# Shaping a Minibinder for a Bacterial Glyoxalase-Family Protein

Our target was a bacterial glyoxalase/bleomycin resistance/dioxygenase family protein: MATLKTHVSLNVTDLHKSVTFYQAMFGMSPVKYKADYAKFDLANPPLNLTLELNPNMQSGGTLSHLGVQVETTEDVQAQIKRFQAAGLEVLEEKNTHCCYAIQDKVWVSDPDGNRWEVFVVNIEDTAPEMNLKITDNSQQESNTVTSSCCG

Our starting binder had 67 residues: SNYTPEEIEEMRPYGRFLADNVLAAFKRQGIEPNYETAMKRKQELLEAGFDPVVAALFLEAMEEKLQ

Structure prediction before any mutation:
């Protein structure tokens, strides 16, 4: 079957800063770069991401975050190195409970505050030992669902 | 891989913006921006998998900003 491609278009307040961020995120240059527009055309993941200059953009909306799922913890570590080398601040979470899974991940924010996670799922949604560890005395270990990291 | 001169010129702004990001990070981290710290960051970029031409353009931009 033909591979489908996701399209995402983002408003950005500073096109050059955002292009620099997404070049670091994806490791590639935009295929189109104009005064008010940039386009990244990725094969892996299959994504057409466009950036549209809107200097009067108001923040706020329904989007919680964006993400890229990778195959291994080593992939997450490689991405952390890439972000840090590019001068970006990251938030790393290792072996964290999120969305009924055990994940390694890194968070970065784009210049306009959109949060991206790059993550691997080490243990899937049916991970009984983590549930048992949390409730092995018929009592949850004070851990509440405070994470907004579900991708 | 080999780039055309036109492709290199299209990459040059990314080297400049990368240098801006790194200089901002140096300020936050208390790292003195000089040739030695710029060269160390270029090596870190290479180790992180950045294209060698982008890393070279980064260093060129850093040297220009440090003059």
């Amino acid at each position: 079957m033909a591979t489908l491609k996701t399209h995402v278009s983002l408003n950005v307040t500073d096109l050059h800063k955002s292009v620099t961020f997404y070049q670091a995120m994806f490791g590639m240059s935009p295929v189109k770069y104009k005064a008010d527009y940039a386009k990244f055309d990725l094969a892996n993941p299959p994504l057409n991401l466009t950036l549209e200059l809107n200097p009067n953009m108001q923040s706020g909306g329904t989007l919680s975050h964006l993400g890229v799922q990778v195959e291994t913890t080593e992939d997450v570590q490689a991405q952390i190195k890439r972000f840090q080398a590019a001068g970006l601040e990251v938030l790393e979470e290792k072996n964290t409970h999120c969305c009924y899974a055990i994940q390694d991940k890194v968070w970065v924010s784009d210049p306009d505050g959109n949060r991206w996670e790059v993550f691997v799922v080490n243990i899937e949604d049916t991970a009984p030992e983590m549930n048992l560890k949390i409730t092995d005395n018929s009592q949850q270990e004070s851990n509440t669902v405070t994470s907004s990291c579900c991708g | 891989s080999n780039y055309t001169p036109e492709e290199i010129e299209e990459m040059r702004p990314y080297g400049r913006f990368l240098a801006d990001n790194v200089l901002a990070a140096f300020k936050r981290q208390g790292i003195e921006p000089n040739y030695e710290t710029a060269m160390k960051r270029k090596q870190e970029l290479l180790e992180a998998g950045f294209d060698p031409v982008v890393a070279a353009l980064f260093l060129e931009a850093m040297e220009e900003k440090l003059q």

The site comprised two helical stretches of the target, around T20 and A85, and the loop from G87 to E89. The binder's first helix reached from target T20 and Q23 to that loop, its second helix lay against target K81 and A85, and its loop residue F50 met target R82.

All the structures and outcomes here were computed predictions, unverified by experiment. Each candidate was built from, and compared with, the best design so far, which I'll call the reference.

## Around the target's two helices

We began with Y to F at binder position 14, where tyrosine rested against target Q23. For binding, the substitution was predicted to be beneficial, and it entered the reference. F14 touched target V19 and Y33 as well as Q23, so shedding the hydroxyl may have let the ring settle against more nonpolar surface.

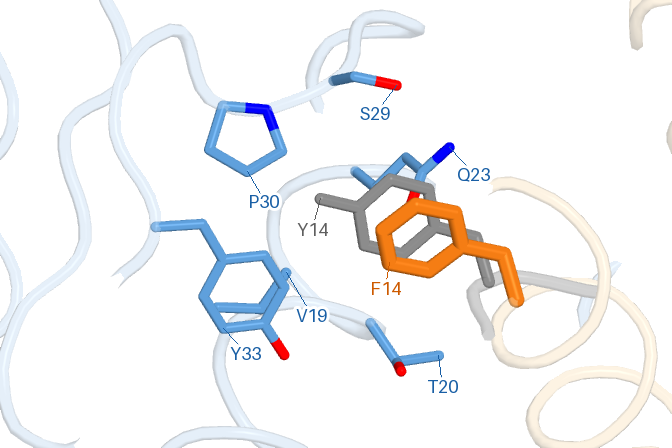
Y to F at position 14, with the old side chain gray, the new one orange, and target residues including V19, Q23 and Y33 blue. Dashes in these pictures mark polar contacts in a single prediction; some don't hold up in repeat predictions, and the text doesn't count them.

Next came E to Q at position 44 with F to I at position 50. E44 had grazed target A85, while F50 lay against target A24 and R82. Per the model, the pair probably lowered affinity sharply. The binder could not be placed reliably, leaving no contacts to explain the loss.

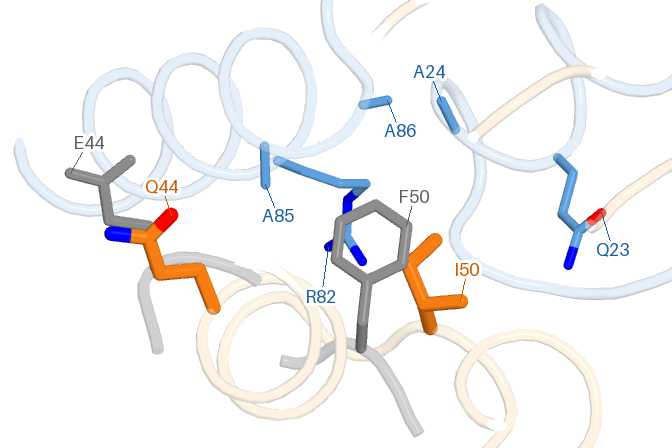
F to I at position 50 and E to Q at position 44, near target A24, R82 and A85.

Another candidate combined F to L at position 17, whose ring touched target H16 and T20, with F to Y at position 50, beside target A24 and R82. It was predicted to underperform the reference. L17 kept only target T20, and Y50 hydrogen-bonded to the target's R82 backbone but left A24. Either lost contact could have mattered.

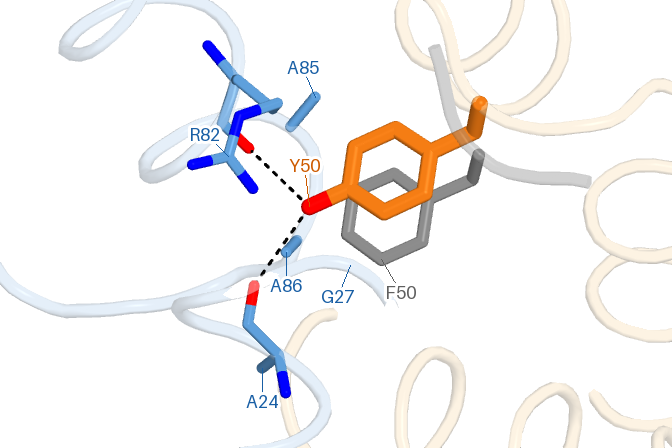
F to Y at position 50, near target A24 and R82.

Then came F to D at position 17 and E to M at position 44, replacing the ring against target H16 and T20 and the glutamate brushing target A85. The takeaway: predicted binding improved, and both joined the reference. D17 hydrogen-bonded to target T20, which binder L18 now touched too, while M44 only skimmed target A85. A polar partner may have suited the threonine's hydroxyl, but neither substitution was tested alone.

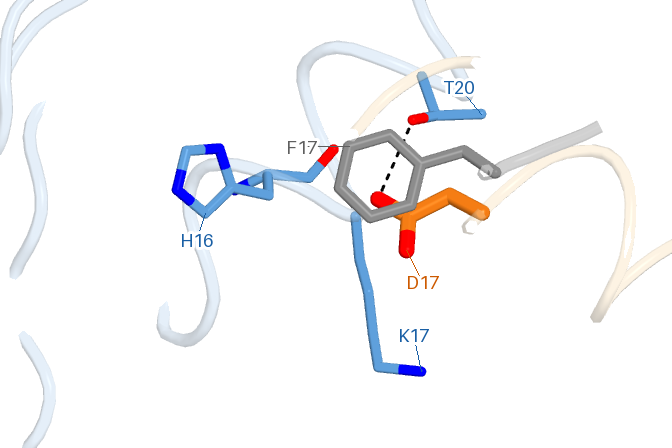
F to D at position 17, near target H16, K17 and T20.

## The target's loop and the helix leading into it

Binder N21 sat against target G87. Compared with the reference, N to W at position 21 produced looser modelled binding. Tryptophan reached target T20, F21 and L88 instead, but its bulk perhaps fitted less comfortably beside the loop.

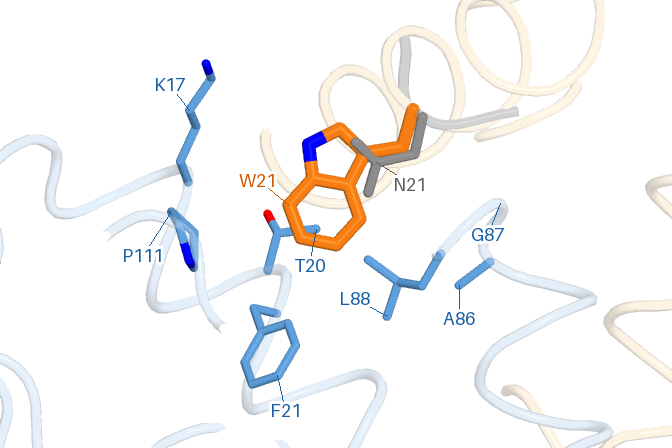
N to W at position 21, near target T20, F21, G87 and L88.

V to A at position 22 came with F to H at position 50. The valine had lightly touched target A85 through G87, and the phenylalanine met target A24 and R82. For binding, the combination was computed to be detrimental. A22 had no stable contact. H50 kept both neighbors and hydrogen-bonded to the target's R82 backbone, while binder A48 lost its backbone hydrogen bond to that arginine. The smaller side chain or the more polar ring could have been responsible.

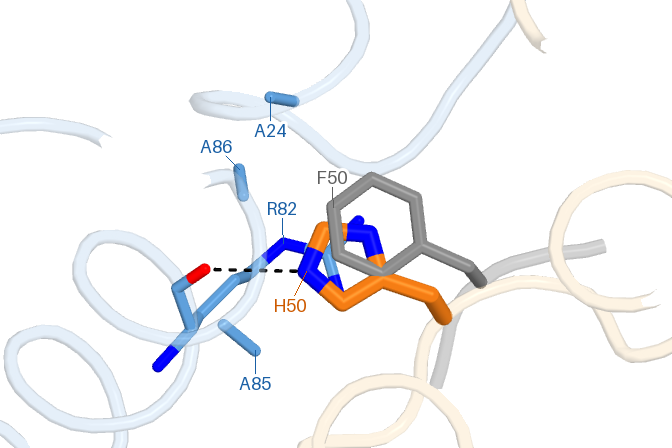
F to H at position 50, near target A24 and R82.

R to E at position 28 replaced an arginine lying against target E89. Per the model, this probably reduced affinity. E28 held no lasting contact, as we might expect when two negative charges face each other.

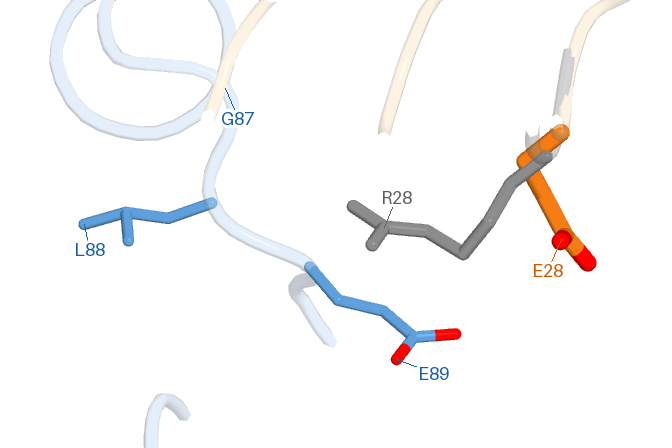
R to E at position 28, near target G87, L88 and E89.

R to P at position 41 replaced an arginine that touched target A85 and hydrogen-bonded to the backbone of target Q84 and A85. This candidate fell far behind the reference in predicted binding. P41 made no persistent contact, and other contacts shifted, with binder F50 leaving target A24. Proline may have distorted the second helix, besides removing those hydrogen bonds.

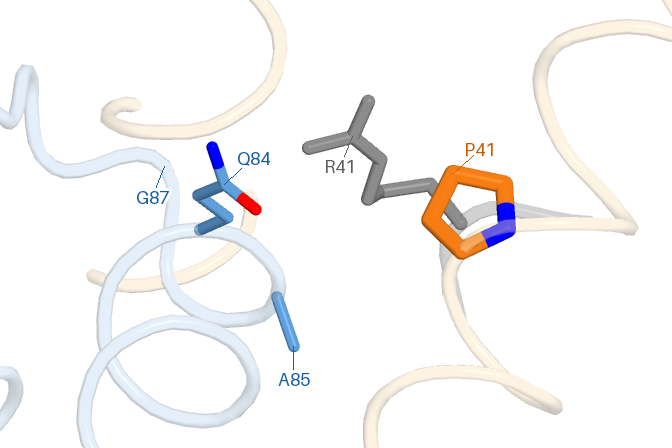
R to P at position 41, near target Q84 and A85.

## Around target A85 and A86

Binder L18 bridged target T20 and A86. The takeaway for L to G at position 18: predicted binding deteriorated severely. No dependable complex emerged. Glycine probably removed the nonpolar bridge and made the helix less stable.

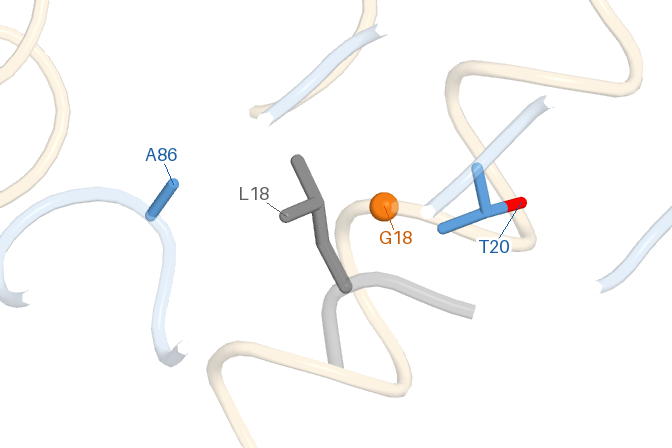
L to G at position 18, near target T20 and A86.

Binder L45 leaned on target A85. Against the reference, L to V at position 45 gave looser predicted binding. V45 still reached that alanine, but binder L18 lost target T20. The shorter, beta-branched side chain may have changed how the helices were seated.

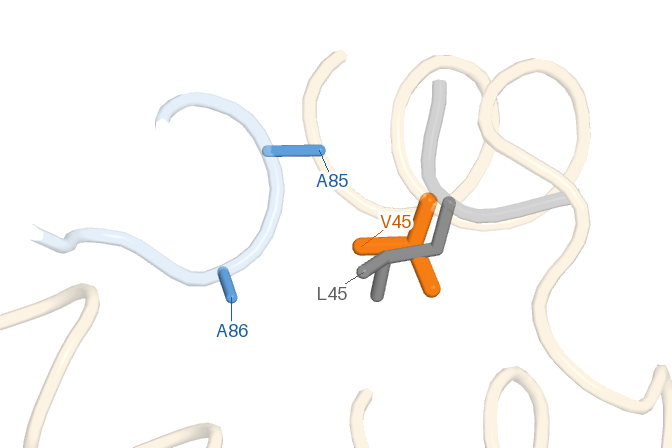
L to V at position 45, near target A85 and A86.

L to E at position 45 replaced the same leucine against target A85. For modelled binding, this was highly detrimental. The binder's placement became uncertain. Taken with the valine result, this suggested a need for both leucine's reach and its nonpolar character.

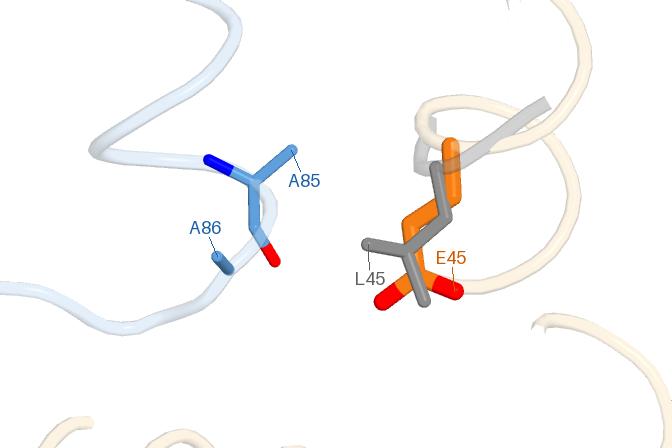
L to E at position 45, overlaid on the earlier design's pose near target A85 and A86.

V to H at position 22 replaced the valine that skimmed target A85, A86 and G87. Per the model, it probably boosted affinity, and this candidate became the reference. H22 nestled against those residues and hydrogen-bonded to the backbone of target A85 and G87. Binder N21 gained a hydrogen bond to the target's A86 backbone, although binder R41 lost its bond to target Q84. Histidine's length and ring nitrogens apparently engaged backbone that valine and alanine could not.

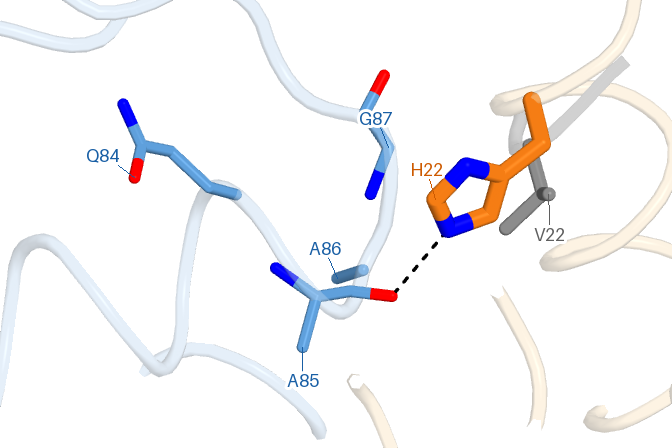
V to H at position 22, near target A85, A86 and G87.

## From target K81 and R82 to the loop

Binder A48 sat against target K81. With A to W at position 48, the candidate was predicted to underperform the reference by a wide margin. No trustworthy arrangement was found, perhaps because there was too little room for tryptophan.

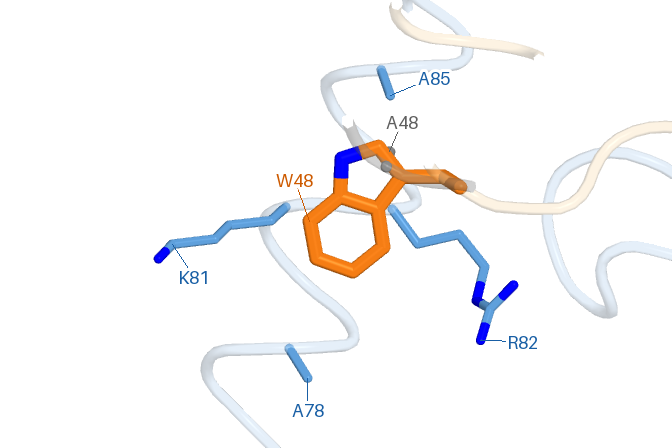
A to W at position 48, near target K81 and R82.

F to I at position 50 now came alone, replacing a ring that touched target A24, R82 and A85. The takeaway: computed binding deteriorated sharply. I50 made no sustained contact, suggesting that a short, branched side chain could not span the target's two helices.

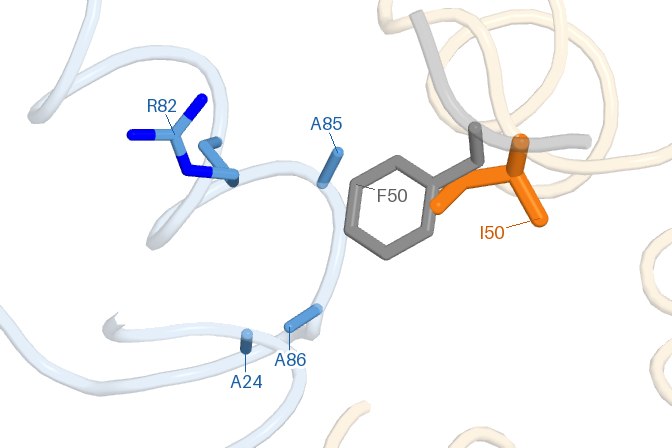
F to I at position 50, near target A24, R82 and A85.

H to V at position 22 was paired with R to K at position 28. The histidine had bonded to target A85 and G87, and the arginine formed a salt bridge with target E89. Relative to the reference, the pair produced much looser predicted binding. K28 kept the salt bridge and binder R41 bonded to the target's backbone again, but V22 made only glancing contact. Losing histidine probably mattered, given its earlier effect alone, though lysine's share remained unknown.

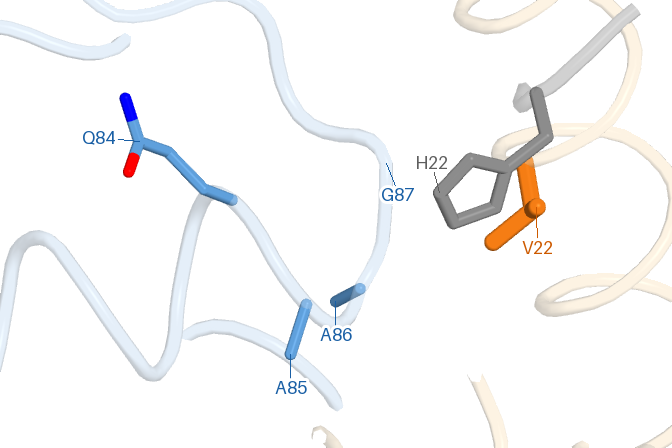
H to V at position 22, near target A85, A86 and G87.

F to L at position 50 again replaced the ring against target A24, R82 and A85. For binding, it was predicted to be strongly detrimental. The model found no convincing placement, so nonpolar character alone seemed insufficient here.

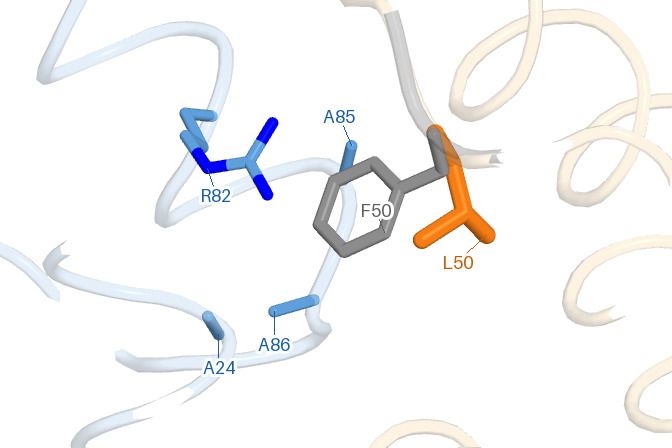
F to L at position 50, overlaid on the earlier design's pose near target A24, R82 and A85.

A to Q at position 25, where alanine brushed target G87, accompanied F to W at position 50, beside target A24, R82 and A85. Per the model, these probably lowered affinity greatly. Q25 hydrogen-bonded to target E89, W50 touched target Q23, A24 and A86, and binder F14 lost target T20. The larger ring may have been pushed away from target R82, but the two effects could not be separated.

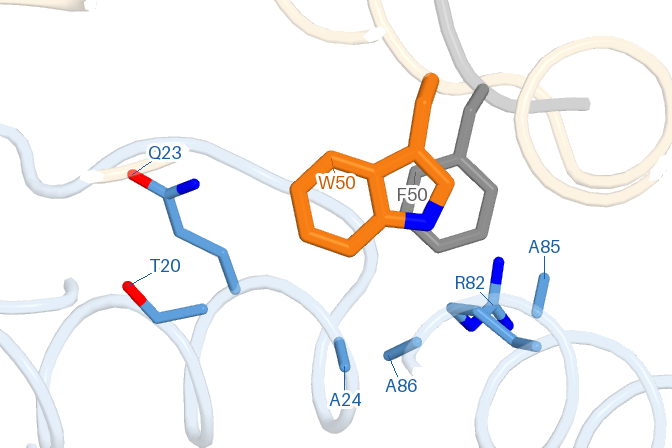
F to W at position 50, near target Q23, A24, R82 and A86.

F to Y at position 50, on its own, added a hydroxyl to the ring touching target A24, R82 and A85. Compared with the reference, it gave looser modelled binding. Y50 hydrogen-bonded to the target's R82 backbone and kept target A85, but again lost target A24. The new bond apparently did not repay the lost packing.

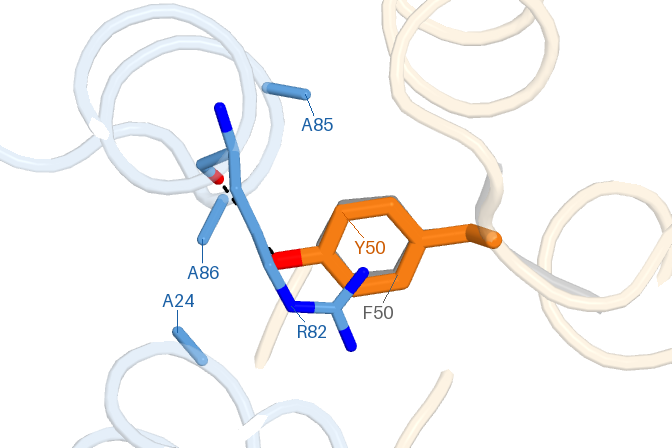
F to Y at position 50, near target A24, R82 and A85.

## The whole interface

The best design carried Y to F at position 14, F to D at position 17, V to H at position 22 and E to M at position 44. Predicted to bind far better than the start, it read: SNYTPEEIEEMRPFGRDLADNHLAAFKRQGIEPNYETAMKRKQMLLEAGFDPVVAALFLEAMEEKLQ

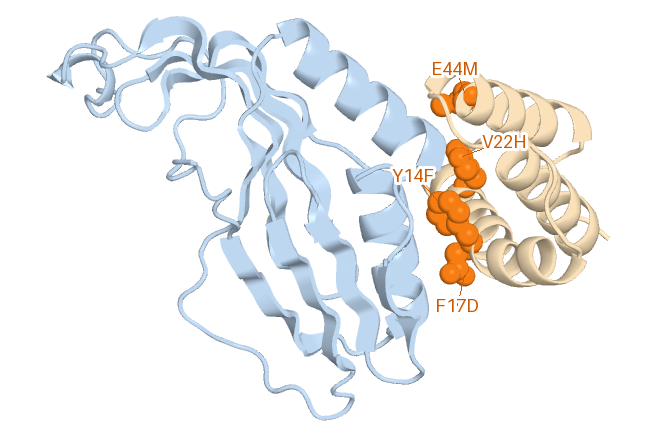
The final complex, with the target pale blue, the binder pale orange and the substituted side chains as orange spheres.

So what did this target want? The predictions favored nonpolar contacts with a particular shape: phenylalanine at binder positions 14 and 50, leucine at 18 and 45 against target A86 and A85 respectively, and a small alanine at 48. Along the target's loop they favored polar partners, with binder H22 and N21 bonding to backbone and binder R28 pairing with target E89. Binder D17, bonded to target T20, and binder M44, against target Q84 and A85, were supported only as a pair.

The predictions argued against tryptophan at binder positions 21 and 48, negative charge at 28 and 45, valine at 45, glycine at 18 and proline at 41. Every candidate that replaced binder F50 was predicted to bind less well, even when it gained a hydrogen bond.